# Designing a minibinder against UPF0235 protein DIC42_00480

The target, UPF0235 protein DIC42_00480 from Alphaproteobacteria, or possibly one domain of it: MLFCPPLKDMPIKETLDGVILYIKVTPNAVKNKIGSIEAGQFHTTLKIFIQEPAVDGKANKAVIHFLQNLFNCPKNAISIQSGQLQRAKSVLITGFNAKDIIKKII

The starting design, an 82-residue helical minibinder: YSPSERELYERMTRLIIEYKNLIREFRERGNRGGIRELREMFRALERIVEEVRGQLPEEQAEELQDMFEEFKVYFDENVRNQ

Co-folded model of the target and the binder:
Amino acid sequence: MLFCPPLKDMPIKETLDGVILYIKVTPNAVKNKIGSIEAGQFHTTLKIFIQEPAVDGKANKAVIHFLQNLFNCPKNAISIQSGQLQRAKSVLITGFNAKDIIKKII
Amino acid sequence: YSPSERELYERMTRLIIEYKNLIREFRERGNRGGIRELREMFRALERIVEEVRGQLPEEQAEELQDMFEEFKVYFDENVRNQ
Repeated sequence: MLFCPPLKDMPIKETLDGVILYIKVTPNAVKNKIGSIEAGQFHTTLKIFIQEPAVDGKANKAVIHFLQNLFNCPKNAISIQSGQLQRAKSVLITGFNAKDIIKKII
Repeated sequence: YSPSERELYERMTRLIIEYKNLIREFRERGNRGGIRELREMFRALERIVEEVRGQLPEEQAEELQDMFEEFKVYFDENVRNQ
């Protein structure tokens, strides 16, 4: 069966608590940066490049810090909801609506 | 009968999709009943994926890992975090 990903969908989901952002982290990158929005098997994802290695939570801390700077939000506004030990993650961002998030990742 | 590496990969992706369908049915029942069984099935699937990845060429093994990681996010969102 050919899986047809939702190419027009943004890598987000609105929830009662905030906005979930779906990411795939590439560690050991030259720079911290946002990459492309890509289709996946279950949801669309945003590629994020992080300089830190994927060991002992270093990449996770770097991801949170990078997103805090991108959205200019306090530390407690961003938390990893799933995928702490893997590259594909979901991140909860509080205090923003979907439009605010989309504006920063396009 | 020993399936080709491509058949093995395709069977694993179909299995993951079947688990997605079971989770969707759980949600349609209003998250009632079977959560322990879904968690046990997830752990079993995790072990199977790890084993099968070792039997696949590098590219298919990476693709399977990527798909499983997306599935874990889906599982956590729809089962564990409920």

The site combined the target's strand residues K13, Y22, K24, S82, A88 and K89 with loops bearing Q41 to H43 and Q86 to R87. The binder laid its third helix across this surface, pairing acidic side chains with K13, K24 and R87. The target's F42 sat among the binder's M67, E70, F71 and Y74, with I16 and K20 reaching in from the first helix.

Nothing here was measured in an experiment; all structures and effects on binding are computed predictions. A script chose the swaps, and each candidate was built on, and compared with, the best design so far.

## E to D at position 62 and Q to L at position 65

This candidate ranked far worse and was dropped. Both positions lay in the third helix near the target's R87, which had formed a salt bridge with E62 and only grazed Q65. The variant could not be placed reliably on the target. Shortening the acid and putting a hydrophobic group near the arginine could each have mattered, but the pairing did not separate them.

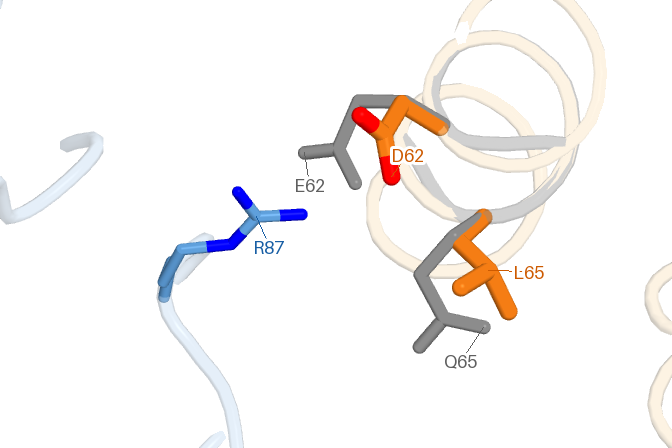
E to D at position 62 and Q to L at position 65 are shown by the target's R87, with the variant laid onto the earlier pose, old side chains gray, new ones orange and target residues blue. These views use one predicted model apiece and draw its polar contacts as dashes; some don't hold up in repeat predictions, and the text doesn't count them.

## I to E at position 16 and E to D at position 70

These swaps brought a large predicted loss, so the starting design stayed. I16 had rested against the target's F42, while E70 had lain against G40 and F42 and hydrogen-bonded to the backbone of Q41 and F42. No dependable pose emerged afterward. A charge replacing a hydrophobic neighbor of F42 was one plausible cause, and the shorter reach at position 70 another.

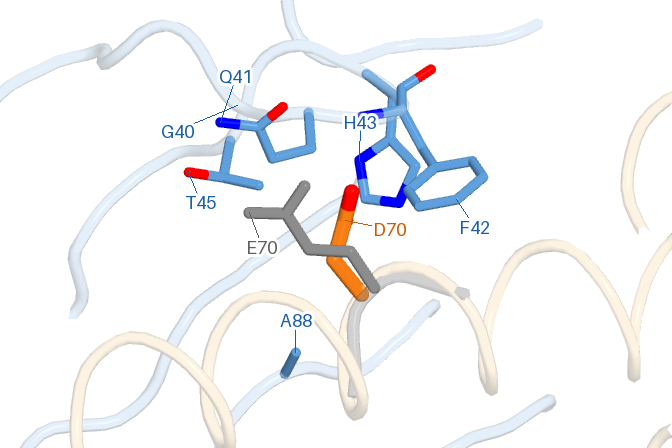
E to D at position 70 is shown near the target's G40 to H43, with the variant laid onto the earlier pose.

## E to D at position 62 and E to P at position 70

The candidate was far inferior by the score and was set aside. Its binding mode was too uncertain to tell what became of E62's salt bridge to the target's R87. Proline could not have reproduced E70's hydrogen bonds to the Q41 and F42 backbone, and it tends to kink a helix. That made it the likelier culprit, though it was not tested alone.

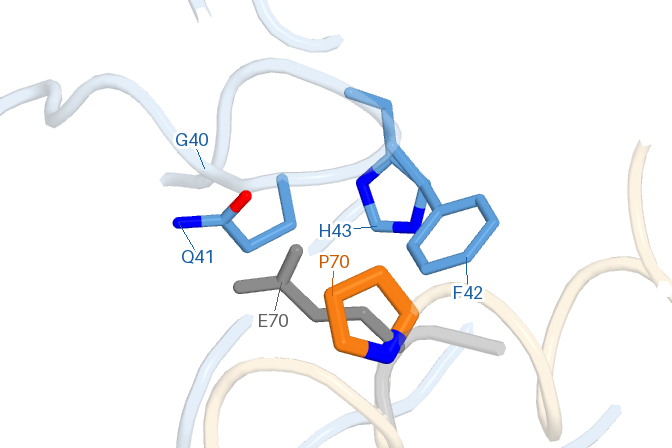
E to P at position 70 appears beside the target's G40 to H43, with the variant superposed on the earlier pose.

## D to Q at position 66, M to Q at position 67 and V to N at position 73

Together these were predicted to destabilize the complex severely, and none was kept. D66 had formed salt bridges with the target's K24 and R87, M67 had leaned on Q41 and F42, and V73 had nestled against Y22, S82 and K89. The neutral amides gave no convincing pose. Giving up both a charge and hydrophobic surface probably cost too much, although the blame could not be apportioned.

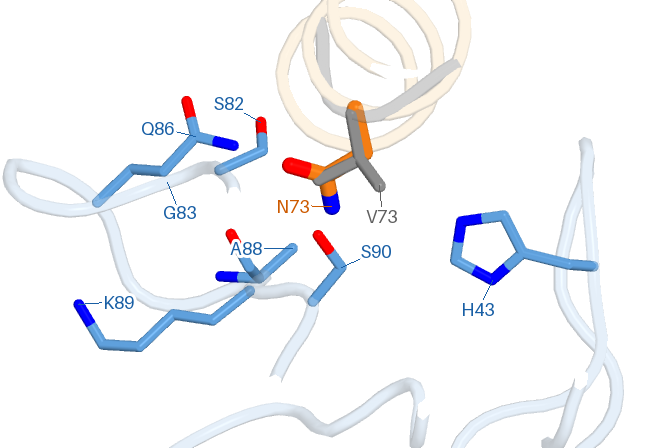
V to N at position 73 is shown near the target's H43, S82, A88 and K89, with the variant laid onto the earlier pose.

## N to L at position 81

This swap ranked better and became the best design so far. The binder's N81, at the end of the third helix, had only brushed the target's Q81, whereas leucine packed against it. Glutamine offers methylene groups beneath its polar tip, so a nonpolar partner plausibly made a snugger contact. Leucine also favors helices more than asparagine does.

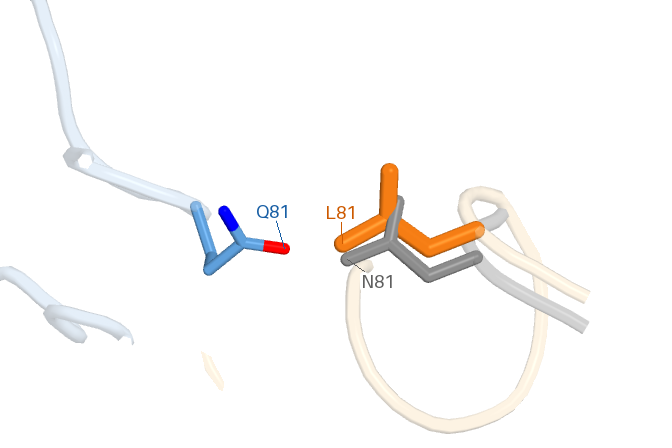
N to L at position 81 of the binder is shown against the target's Q81.

## I to M at position 17, E to D at position 62 and K to S at position 72

The combination gave a predicted gain and was carried forward along with L81. K72 had lain against the target's Q86, and the small serine hydrogen-bonded to it instead. M17 just reached F42, where I17 had made no persistent contact. D62 preserved the salt bridge to R87, and the binder's V73 picked up a contact with S82.

The new hydrogen bond may have helped, as may removing a positive charge facing a basic site, but no swap could be credited individually. Aspartate at position 62 was evidently tolerable here, which cast suspicion on its partners in the earlier losses.

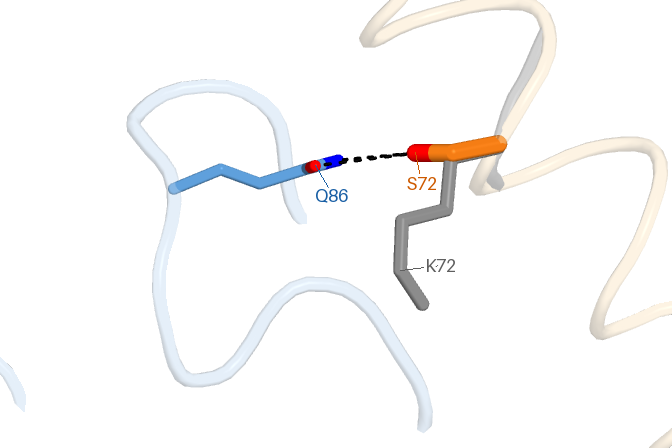
K to S at position 72 is shown beside the target's Q86.

## R to V at position 27 and E to D at position 70

This pair was superior by the score, and both swaps joined the best design so far. Position 27, in the first helix, had no lasting target contact before or after. D70 gave up glutamate's hydrogen bonds to the Q41 and F42 backbone, stayed against F42 and formed a salt bridge with the target's K24.

The neighbors adjusted too. The binder's K20 gained a hydrogen bond to the Q41 backbone, M67 lost touch with Q41, and V73 traded S82 for H43 and A88. The shorter acid may have let the helix seat differently, though an indirect effect of V27 remained possible. The earlier loss involving D70 now pointed toward E16, or toward the different background.

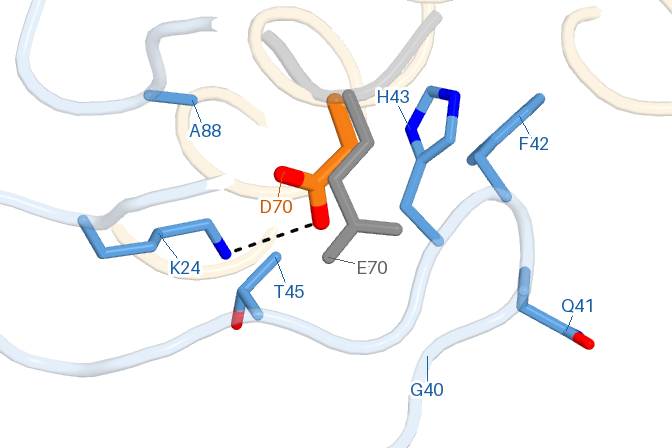
E to D at position 70 is shown among the target's K24, G40 to H43 and A88.

## R to N at position 14

The ranking was essentially unchanged, and R14 was retained. Neither side chain at this first-helix position engaged the target consistently, so there was little at the interface to gain or lose.

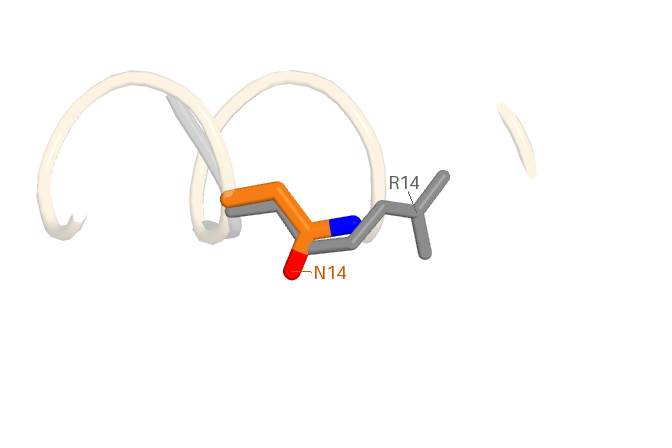
R to N at position 14 is shown with no target residue near enough to draw.

## V to D at position 73

A large predicted loss followed, and valine stayed. V73 had fitted among the target's Y22, H43, A88 and K89. With aspartate the binder adopted another pose, in which D73 formed a salt bridge with R87. Burying a carboxylate in the valine's niche was probably too costly, and the new ion pair did not compensate. This agreed with the earlier loss that included a polar asparagine here.

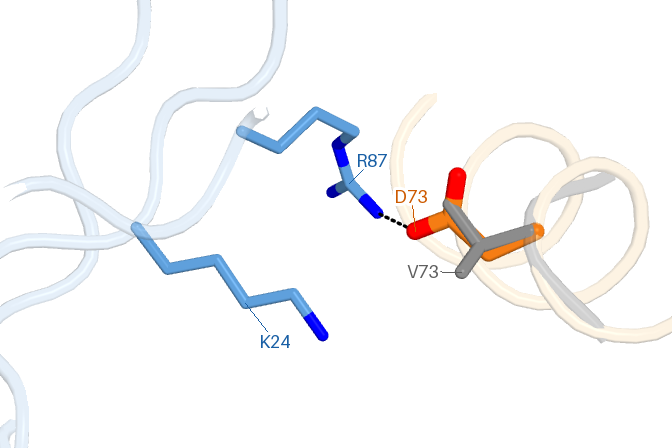
V to D at position 73 is shown with the target's K24 and R87, the old binder laid onto the new pose.

## Y to F at position 74

The candidate ranked far worse and was discarded. Y74 had packed against the target's F42 and H43, but phenylalanine held no stable contact with the target. Only a hydroxyl had been removed, suggesting that its extra reach or polarity helped seat the ring. No hydrogen bond had been identified for it, however, so the contacts did not fully explain a loss this large.

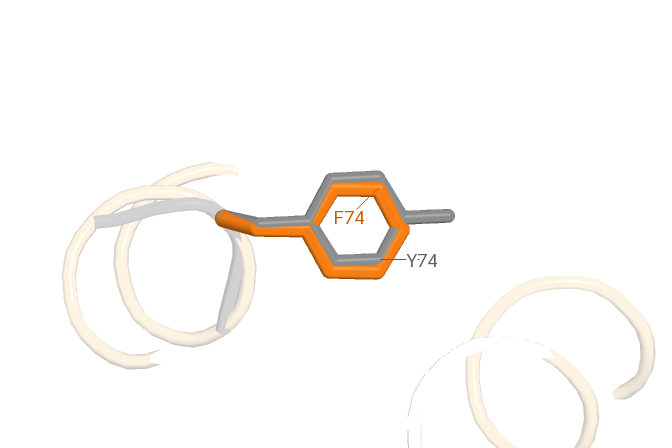
Y to F at position 74 is shown with the old binder laid onto the new pose and no target residue within drawing range.

## E to R at position 7 and M to Y at position 67

These swaps scored about level with the best design so far and were not adopted. Position 7 stayed clear of the target. Y67 kept methionine's contact with F42 and added Q41, while the binder's K20 lost its hydrogen bond to the Q41 backbone. There seemed to be room for an aromatic ring, with the added packing perhaps offset by the lost bond.

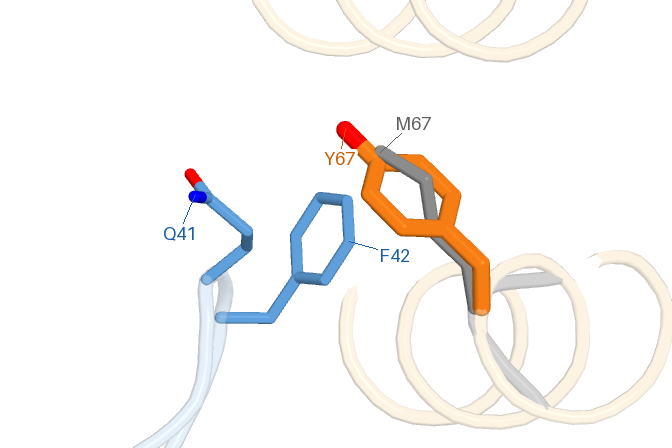
M to Y at position 67 is shown next to the target's Q41 and F42.

## E to Y at position 69

This swap was predicted to destabilize the complex greatly, so E69 remained. The glutamate had formed a salt bridge with the target's R87 and hydrogen bonds to the backbone of R87 and A88. It had also packed on Q86, with a main-chain hydrogen bond there. The tyrosine variant took a different pose, with Y69 against P27 and R87. A bulky neutral ring presumably could not replace a carboxylate that matched both the charge and the backbone donors of this loop.

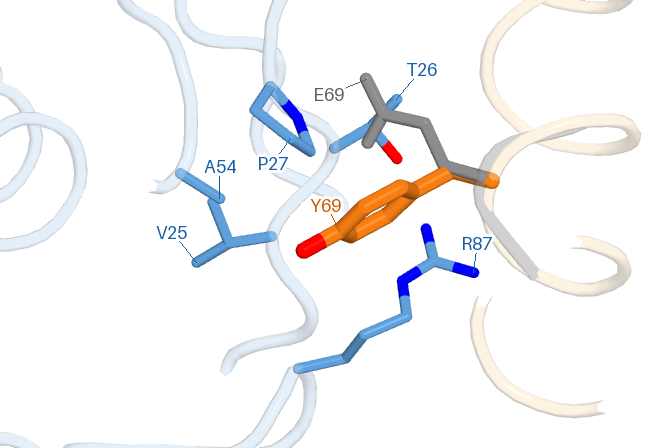
E to Y at position 69 is shown near the target's V25 to P27, A54 and R87, with the old binder laid onto the new pose.

## S to A at position 4

No appreciable change was predicted, and the swap was not kept. Position 4 lay near the start of the first helix, where neither serine nor alanine made regular contact with the target.

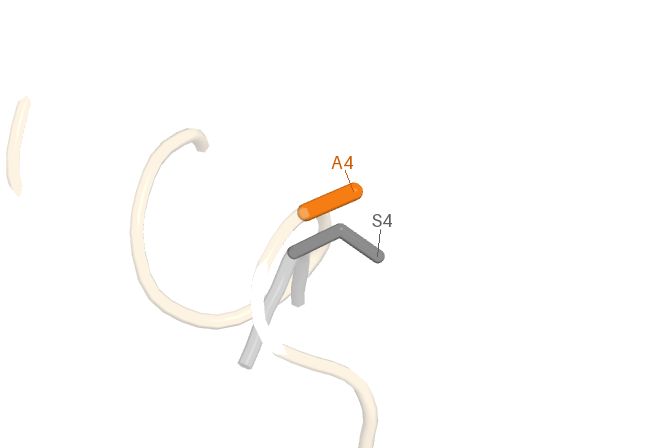
S to A at position 4 is shown without target residues, none being close enough.

## Y to V at position 19, N to D at position 31 and Y to F at position 74

The candidate was inferior by the score and went no further. Positions 19, in the first helix, and 31, in a loop, did not engage the target in either form. F74 held on to F42 but lost H43. The binder's K20 lost its hydrogen bond to Q41, D66 lost its salt bridge to K24, and E77 shifted its packing from Y22 to K13. Given its result alone, F74 was the natural suspect, though the contacts did not explain why this loss was milder.

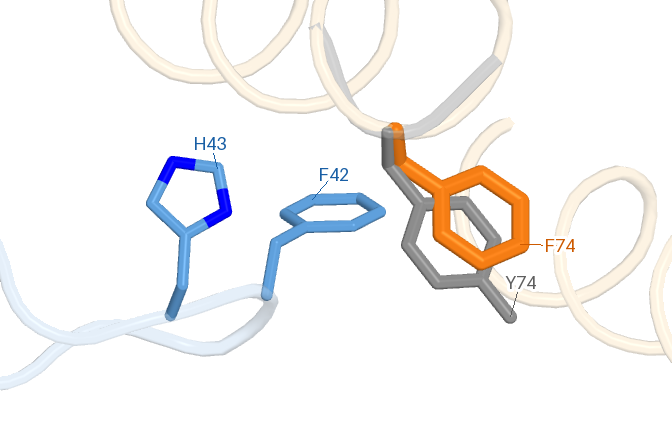
Y to F at position 74 is shown with the target's F42 and H43.

## F to Y at position 26 and Y to F at position 74

This pair ranked far worse, leaving the best design so far in place. Position 26, in the first helix, had no sustained target contact with either ring. The pose shifted, F74 lost tyrosine's contacts with the target's F42 and H43, and D70 came away from F42. The outcome resembled that of F74 alone, so Y26 was not needed to explain it.

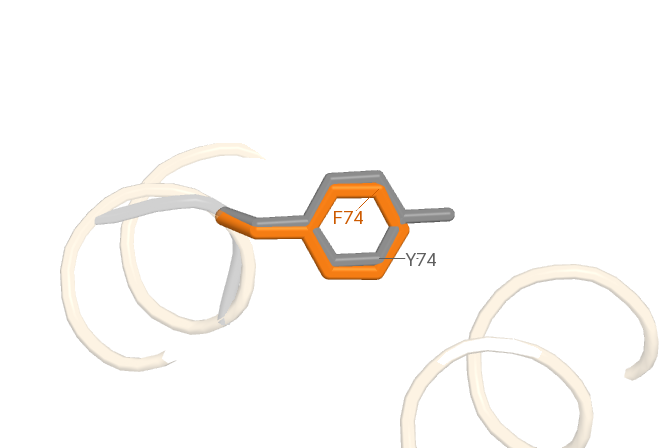
Y to F at position 74 appears with the old binder superposed on the new pose and no target residue near enough to draw.

## E to R at position 7, E to A at position 28 and M to R at position 41

The predicted effect was roughly neutral, and none of these was carried forward. The binder's positions 7 and 28, in the first helix, and 41, in the second, all stayed off the interface. That probably explained why even a sizable shift toward positive charge made little difference.

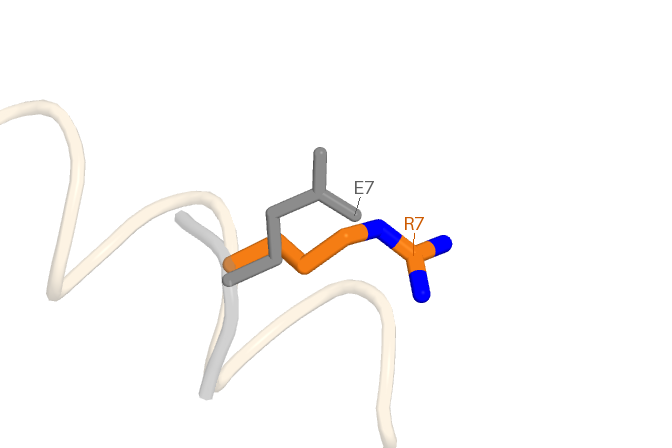
E to R at position 7 is shown with no target residue in drawing range.

## E to D at position 5, D to E at position 70 and Y to F at position 74

These swaps produced a predicted loss and were dropped. Position 5 remained away from the target. E70 recovered its contact with G40 and its hydrogen bonds to the Q41 and F42 backbone, but lacked the salt bridge to K24. F74 touched F42 but not H43.

The binder's M67 regained Q41, V73 moved from H43 back to S82, E77 moved its packing from Y22 to K13, and K20 lost its hydrogen bond to Q41. Much of this reversed the rearrangement that had arrived with D70, supporting a role for that residue in seating the helix. With F74 also present, the loss could not be assigned to E70.

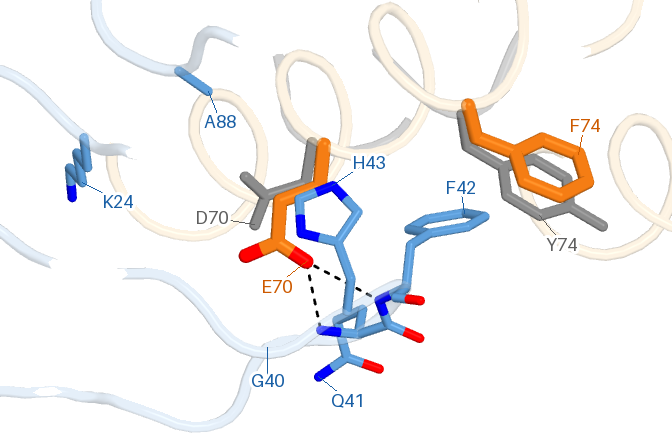
D to E at position 70 and Y to F at position 74 are shown among the target's K24, G40 to H43 and A88.

## The final design

The overall best was the candidate that introduced V27 and D70, having inherited M17, D62, S72 and L81. It ranked far better than the start, and its predicted interface was confident. In that model M17 packed on the target's Q41 and F42, while L81 was no longer among the regular contacts.

Its sequence: YSPSERELYERMTRLIMEYKNLIREFVERGNRGGIRELREMFRALERIVEEVRGQLPEEQADELQDMFEDFSVYFDENVRLQ

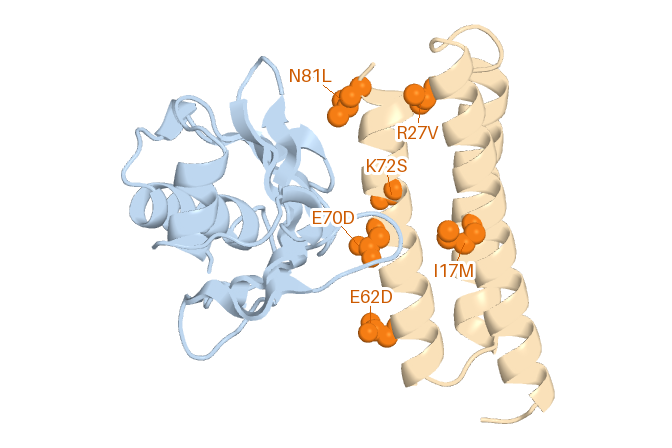
The whole final complex is shown with the target pale blue, the binder pale orange and side chains that differ from the start as orange spheres.

## What this target wants from a binder

The predictions favored a helix presenting acids to the target's basic residues: D62 and E69 to R87, D66 and D70 to K24, and E77 to K13. The clearest case was glutamate at position 69, which also engaged the backbone of the loop from Q86 to A88. Polar partners for Q86 and S82, supplied by the binder's S72 and D76, completed that side, although neither was tested alone.

They also favored enclosing the target's F42 with hydrophobic surface from the binder's M17, K20, M67, F71 and Y74. Position 67 appeared to accept methionine or tyrosine, whereas position 74 preferred tyrosine, which also reached H43. Position 73 suited a compact nonpolar side chain, and leucine was preferred to asparagine at position 81.

The changes to avoid, on these predictions, were a charge at position 73, an aromatic ring at 69 and phenylalanine at 74. Proline at 70 and an acid at 16 were also suspect, though seen only in combinations. Swaps confined to positions away from the interface did little to the ranking.